User: A loop tyrosine stands out at this site on the target, a nucleotidyltransferase family protein from Bryobacterales.

Target: MTATAVILSGGASRRMGYPKALLAYKGETFADRLISTFSDYCQPVVLVVGAGAALIKAGIRRGDEVRTVLNPEPEQGQFSSLQCALREVDAACDAVAFIPVDYPSIRRSTIAQLMDALRADTKNNLFFIPRHEKQRGHPVVFRAALIPEFLALGWDAQARQVVHKYRDRTTYVDVDDPGITRDIDDREAYIRLVSGS

Starting minibinder: DEDIVEEFKEYFKGWLSLFADMKGNLEVLEEMKKIQEYLFKRLLKLLKEKGDKKSAKELEKVFNKLMKKFLKLKKKFKKILKKKKKKK

How do they meet?

Expert: All structures and binding effects here are computed, not measured. Binder helix 1 lies against that tyrosine, Y18, and target L55, R187 and Y190. Helix 2 covers target L23, A24 and A58 through R61. Substitutions are always in the binder.

User: Binder E10 grazes target G17, S17 hydrogen-bonds to target R187, and Y38 rests on target G59 and R61. How does E10R+S17A+Y38R affect predicted binding?

Expert: It is essentially unaffected, so the start remains the running best. A17 loses the hydrogen bond, while R38 bonds to the target's G59 backbone but nears positively charged R61. Gains and losses may cancel.

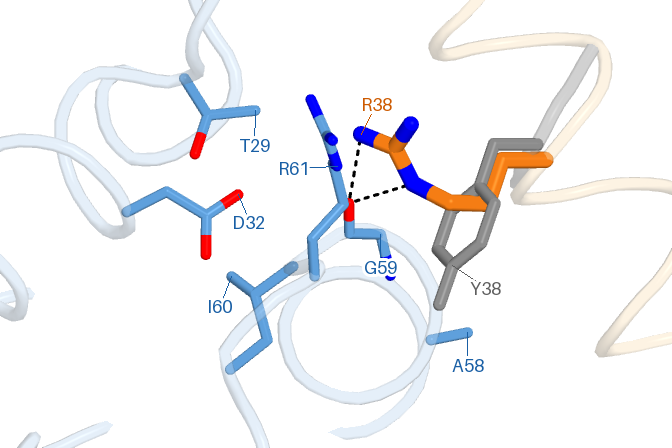
Y38R near target G59 and R61, with the old side chain gray, the new orange and the target blue. Dashes in these pictures mark polar contacts in a single prediction; only those that persist from model to model count as bonds in the text.

User: Binder Y11 contacts target Y18, P19, L22 and L55, and I35 meets target A24 and T29; E10 and K34 are peripheral. Does E10I+Y11L+K34Q+I35W weaken the predicted interaction?

Expert: Yes, greatly. L11 loses target L22, including a backbone hydrogen bond, and bulky W35 may displace binder M32, which leaves target L23 and A24.

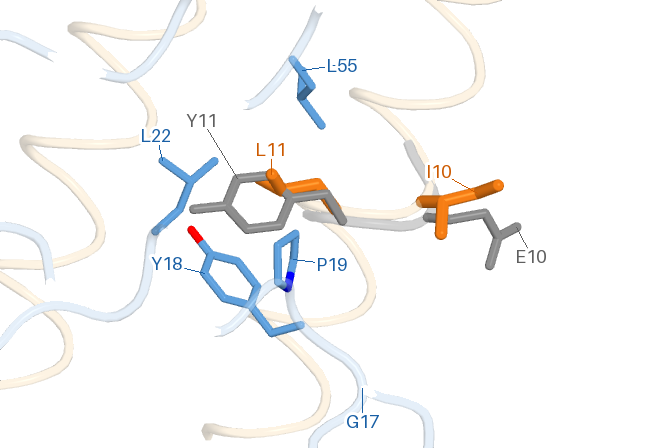
Y11L and E10I near target G17, Y18, P19 and L22.

User: Binder W15 brushes target Y18, V28 touches target V194, and L39 meets target L55 and A58. Does changing them along with Y11, in Y11W+W15F+V28N+L39I, improve predicted affinity?

Expert: No, it holds steady. N28 and binder Q36 gain hydrogen bonds to target Y190 and Y18, perhaps offset by lost packing on target L23 and A24.

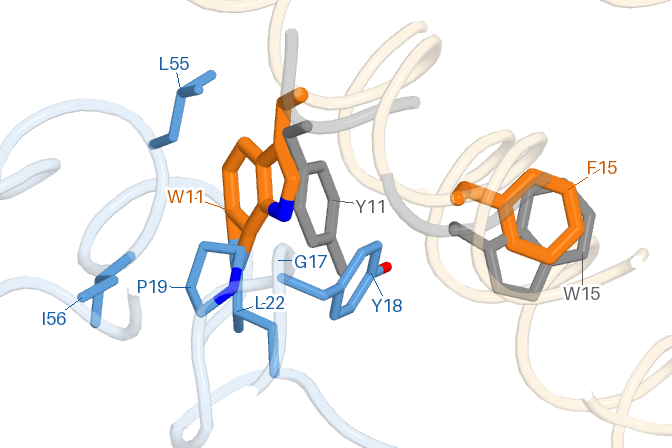
Y11W and W15F near target Y18, P19 and L55.

User: Could Y11W+V28N+E49D, also changing the noncontacting E49, give a tighter modelled hold?

Expert: Yes, and it becomes the running best. W11's larger ring reaches target G52 and I56. Both new hydrogen bonds recur, and binder M32 now keeps target L23 and A24. That fuller packing probably helps, though no substitution is isolated.

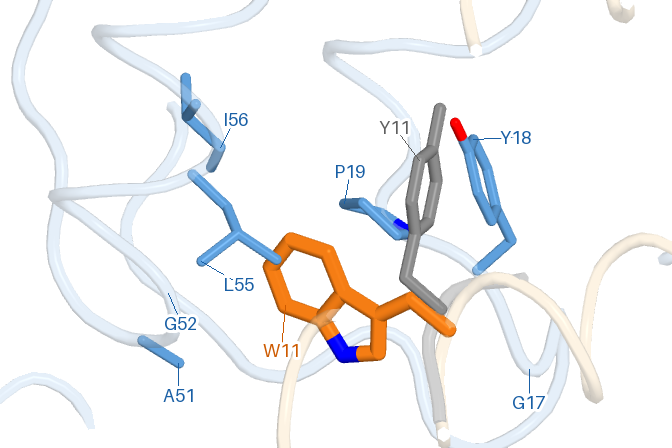
Y11W near target Y18, G52, L55 and I56.

User: Binder L18 lies against target R187 and Y190. Would changing it with interface residues S17, Y38 and L39, in S17V+L18A+Y38G+L39I, be preferred over the running best?

Expert: No, the running best is predicted to bind far better. V17 and A18 only skim target R187, and G38 gives up target G59 and R61, likely weakening both helices' grip.

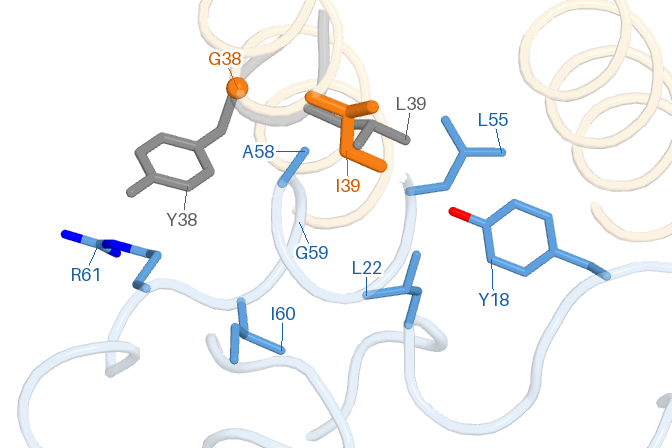
L39I and Y38G near target L55, A58, G59 and R61.

User: Binder G24, in a loop, and K87, in helix 3, make no lasting contact; Y38 still covers target G59 and R61. How does G24S+Y38R+K87R affect predicted binding?

Expert: It goes down. R38 again trades a backbone bond against like-charge proximity, and the others remain uninvolved. The contacts don't explain the drop, though the loop may need glycine's flexibility.

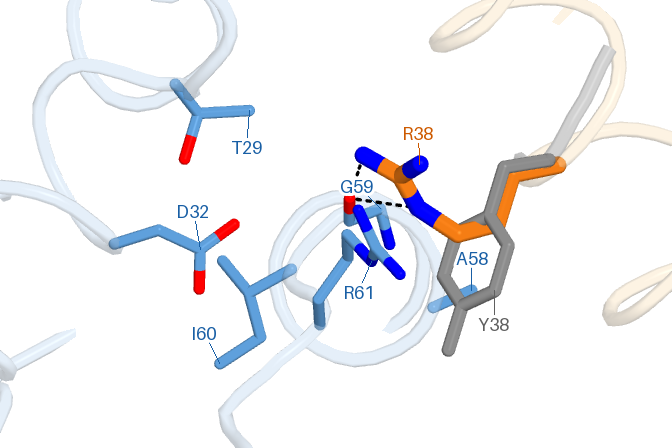
Y38R near target G59, I60 and R61.

User: Binder N25 skims target V194, E31 bonds to the target's G27 backbone, and Q36 to target Y18. Does changing these and L18, in L18M+N25D+E31Q+Q36K, weaken the predicted interaction?

Expert: Yes, sharply. M18 touches more of the target and Q31 keeps its bond, but K36 abandons target Y18, a plausible cost.

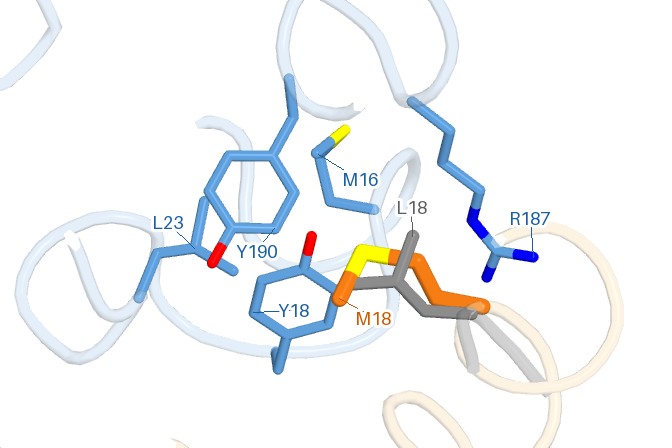
L18M near target Y18, L23, R187 and Y190.

User: Binder E7, W11 and L39 all touch target L55, while M32 covers target Y18, L23 and A24. Does E7A+W11F+M32E+L39Y improve predicted affinity?

Expert: No, it drops steeply, with no reliable bound arrangement. Burying E32's charge against a nonpolar patch is one suspect.

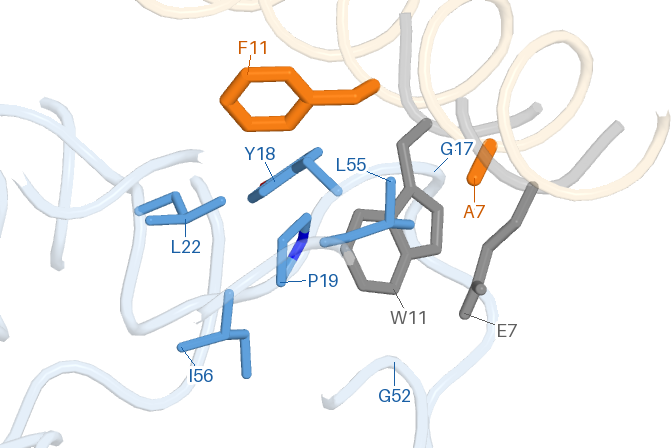
W11F and E7A near target Y18, G52 and L55.

User: Binder F8 grazes target L55, L18 and M22 share target Y190, and R42 bonds to the backbone of target A58 and I60. Could F8L+L18M+M22F+R42P tighten the modelled hold?

Expert: No, it is far looser, and the binder's placement is uncertain. Proline cannot make arginine's bonds and may kink helix 2.

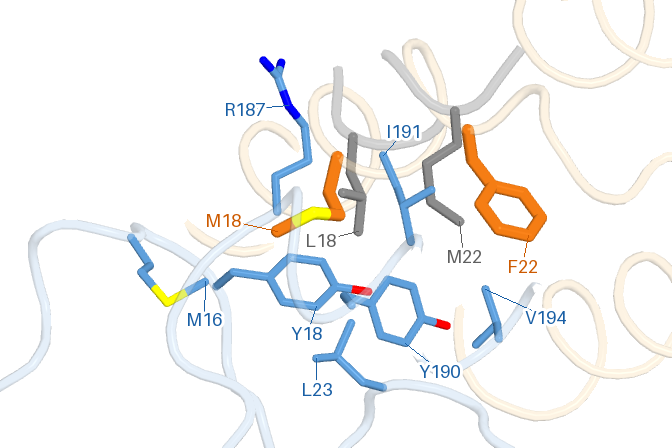
L18M and M22F near target R187, Y190 and I191.

User: Binder W15 rests on target Y18, F19 has no stable contact, and Y38 and L39 flank target G59. Would W15M+F19L+Y38R+L39I be preferred?

Expert: Yes, it is predicted to bind better and becomes the running best. M15 keeps target Y18, R38 bonds to the G59 backbone, and I39 retains A58 and G59. Y38R and L39I also appear in unimproved mutants, so better fit from M15 or L19 is possible, but the contacts don't settle it.

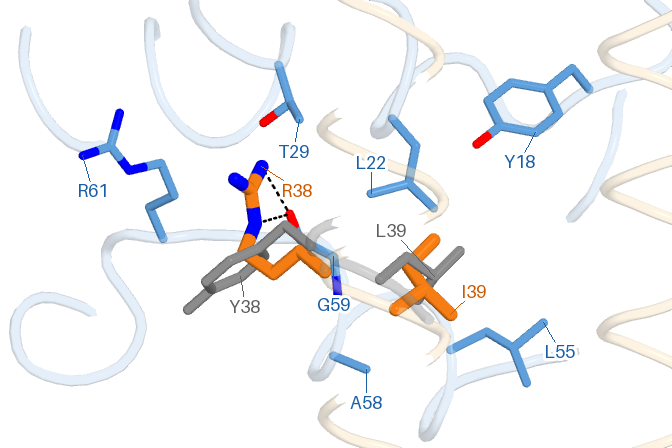
Y38R and L39I near target A58, G59 and R61.

User: Binder I4 and G14 are marginal, whereas L18 covers target R187 and Y190, and D21 forms a salt bridge with R187. How does I4E+G14P+L18A+D21S affect predicted binding?

Expert: It goes down. A18 loses target Y190, S21 offers only a neutral hydrogen bond, and proline may distort helix 1, where W11 sheds contacts.

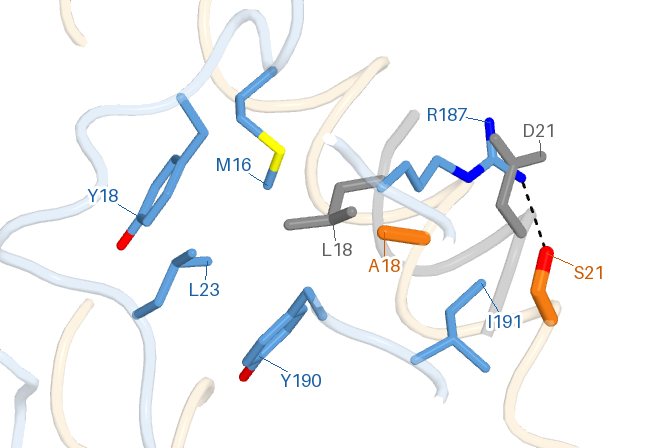
L18A and D21S near target R187, Y190 and I191.

User: Binder S17 bonds to target R187 and N28 to target Y190; R42 and L43 meet target A58. Does S17A+N28L+R42H+L43T weaken the predicted interaction?

Expert: No, it is essentially unchanged, and the running best stays. L28's packing on target A24, Y190 and V194 may compensate for lost hydrogen bonds, and H42 still bonds to the A58 backbone.

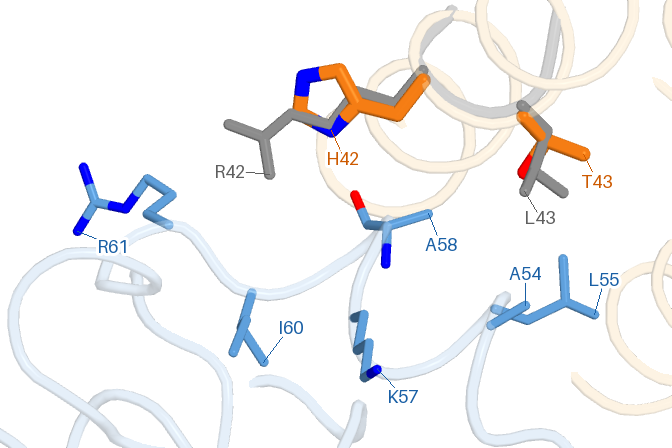
R42H and L43T near target L55, A58 and I60.

User: Binder N25 and N28 border target V194 and Y190 respectively; I39 and R42 meet target A58. Does N25E+N28L+I39V+R42F improve predicted affinity?

Expert: No, it drops. L28 packs as in the previous mutant, but V39 loses target G59 and F42 cannot bond to the backbone, probably loosening helix 2.

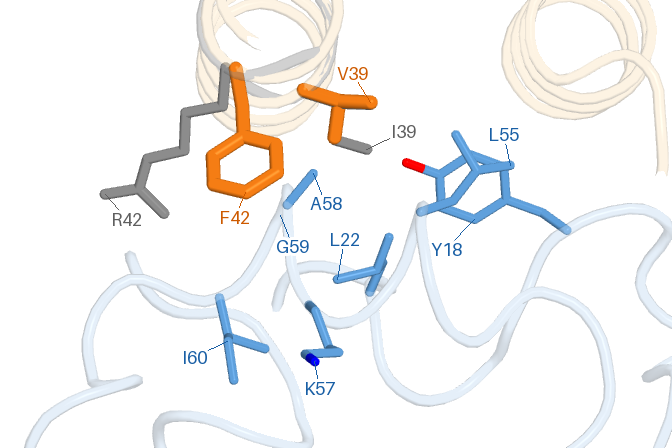
I39V and R42F near target A58, G59 and I60.

User: Binder F8, L18 and M32 face target L55, Y190 and L23 respectively, and R42 holds the target backbone. Could F8D+L18R+M32E+R42Q tighten the modelled hold?

Expert: No, it is much looser, with no trustworthy complex. Three nonpolar positions become charged, and R18 may repel target R187.

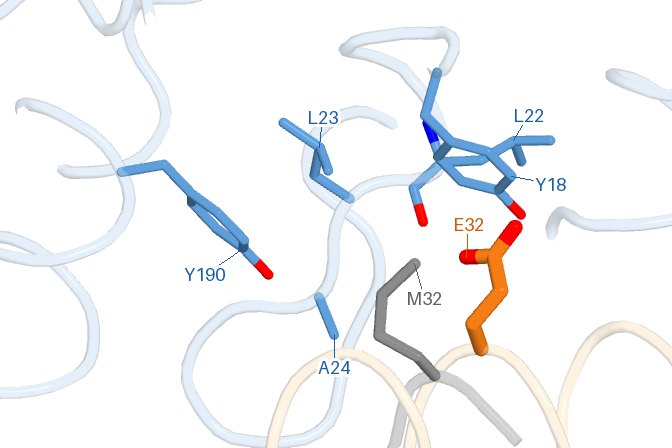
M32E, laid onto the earlier design's pose, near target Y18, L23 and A24.

User: Binder G14 grazes target G17, L18 covers target R187 and Y190, and E31 bonds to target G27. Would G14S+L18S+E31F be preferred?

Expert: No, the running best is predicted to bind far better. Both serines gain hydrogen bonds, but S18 leaves target Y190, F31 loses its bond, and binder D21's salt bridge disappears. Those losses apparently dominate.

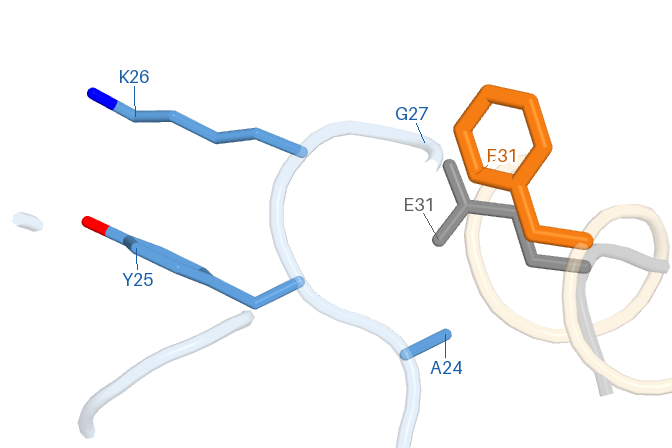
E31F near target A24 and G27.

User: Binder M15 touches target Y18, while R38, I39 and R42 line target A58 through R61. How does M15G+R38Q+I39Y+R42F affect predicted binding?

Expert: It falls steeply, leaving no dependable pose. Glycine may destabilize helix 1, and Y39 may crowd the target backbone.

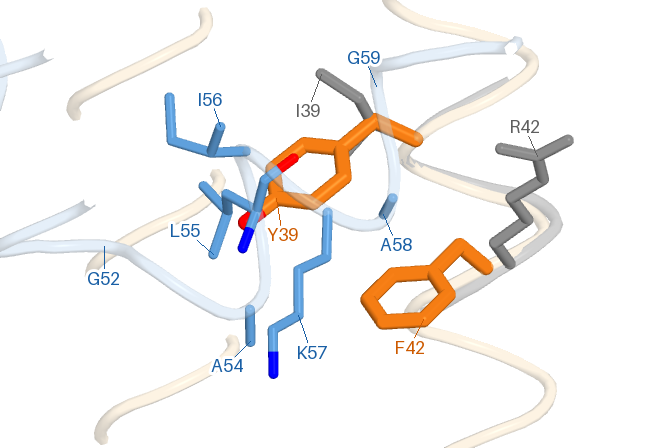
R42F and I39Y, laid onto the earlier design's pose, near target L55, A58 and G59.

User: Binder M15 and Q36 contact target Y18, I35 meets target A24 and T29, and K53 makes no steady contact. Does M15F+I35V+Q36T+K53E weaken the predicted interaction?

Expert: Yes. F15 keeps target Y18, but shorter T36 loses it, V35 shifts to target L22 and G59, and binder W11 touches less. As with Q36K, the missing hydrogen bond may matter.

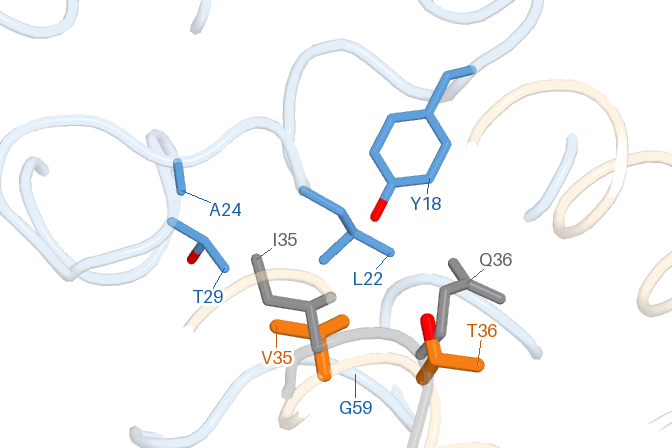
I35V and Q36T near target Y18, A24, T29 and G59.

User: Which design is best overall, and what does this target want?

Expert: The predicted best, with a confidently modelled interface, combines Y11W+V28N+E49D and W15M+F19L+Y38R+L39I: DEDIVEEFKEWFKGMLSLLADMKGNLENLEEMKKIQERIFKRLLKLLKDKGDKKSAKELEKVFNKLMKKFLKLKKKFKKILKKKKKKK

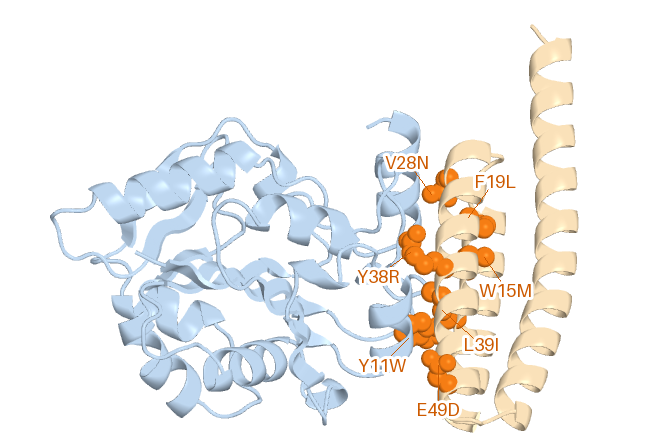
The whole final complex, target pale blue and binder pale orange, with side chains that differ from the start as orange spheres.

The predictions favor a large aromatic at binder position 11, spanning target Y18 to I56, with nonpolar residues at 15 and 32 and glutamine at 36 around Y18. They favor binder L18 against target R187 and Y190, with D21 pairing with R187. Along helix 2, they favor isoleucine at 35, leucine or isoleucine at 39, and a donor at 42 for the target backbone. Binder positions 17, 28 and 38 appear more tolerant.

Since substitutions come in groups, the warnings are inferences: avoid replacing binder L18 or Q36, charging position 32, placing tyrosine at 39, or putting proline or new glycines in the helices.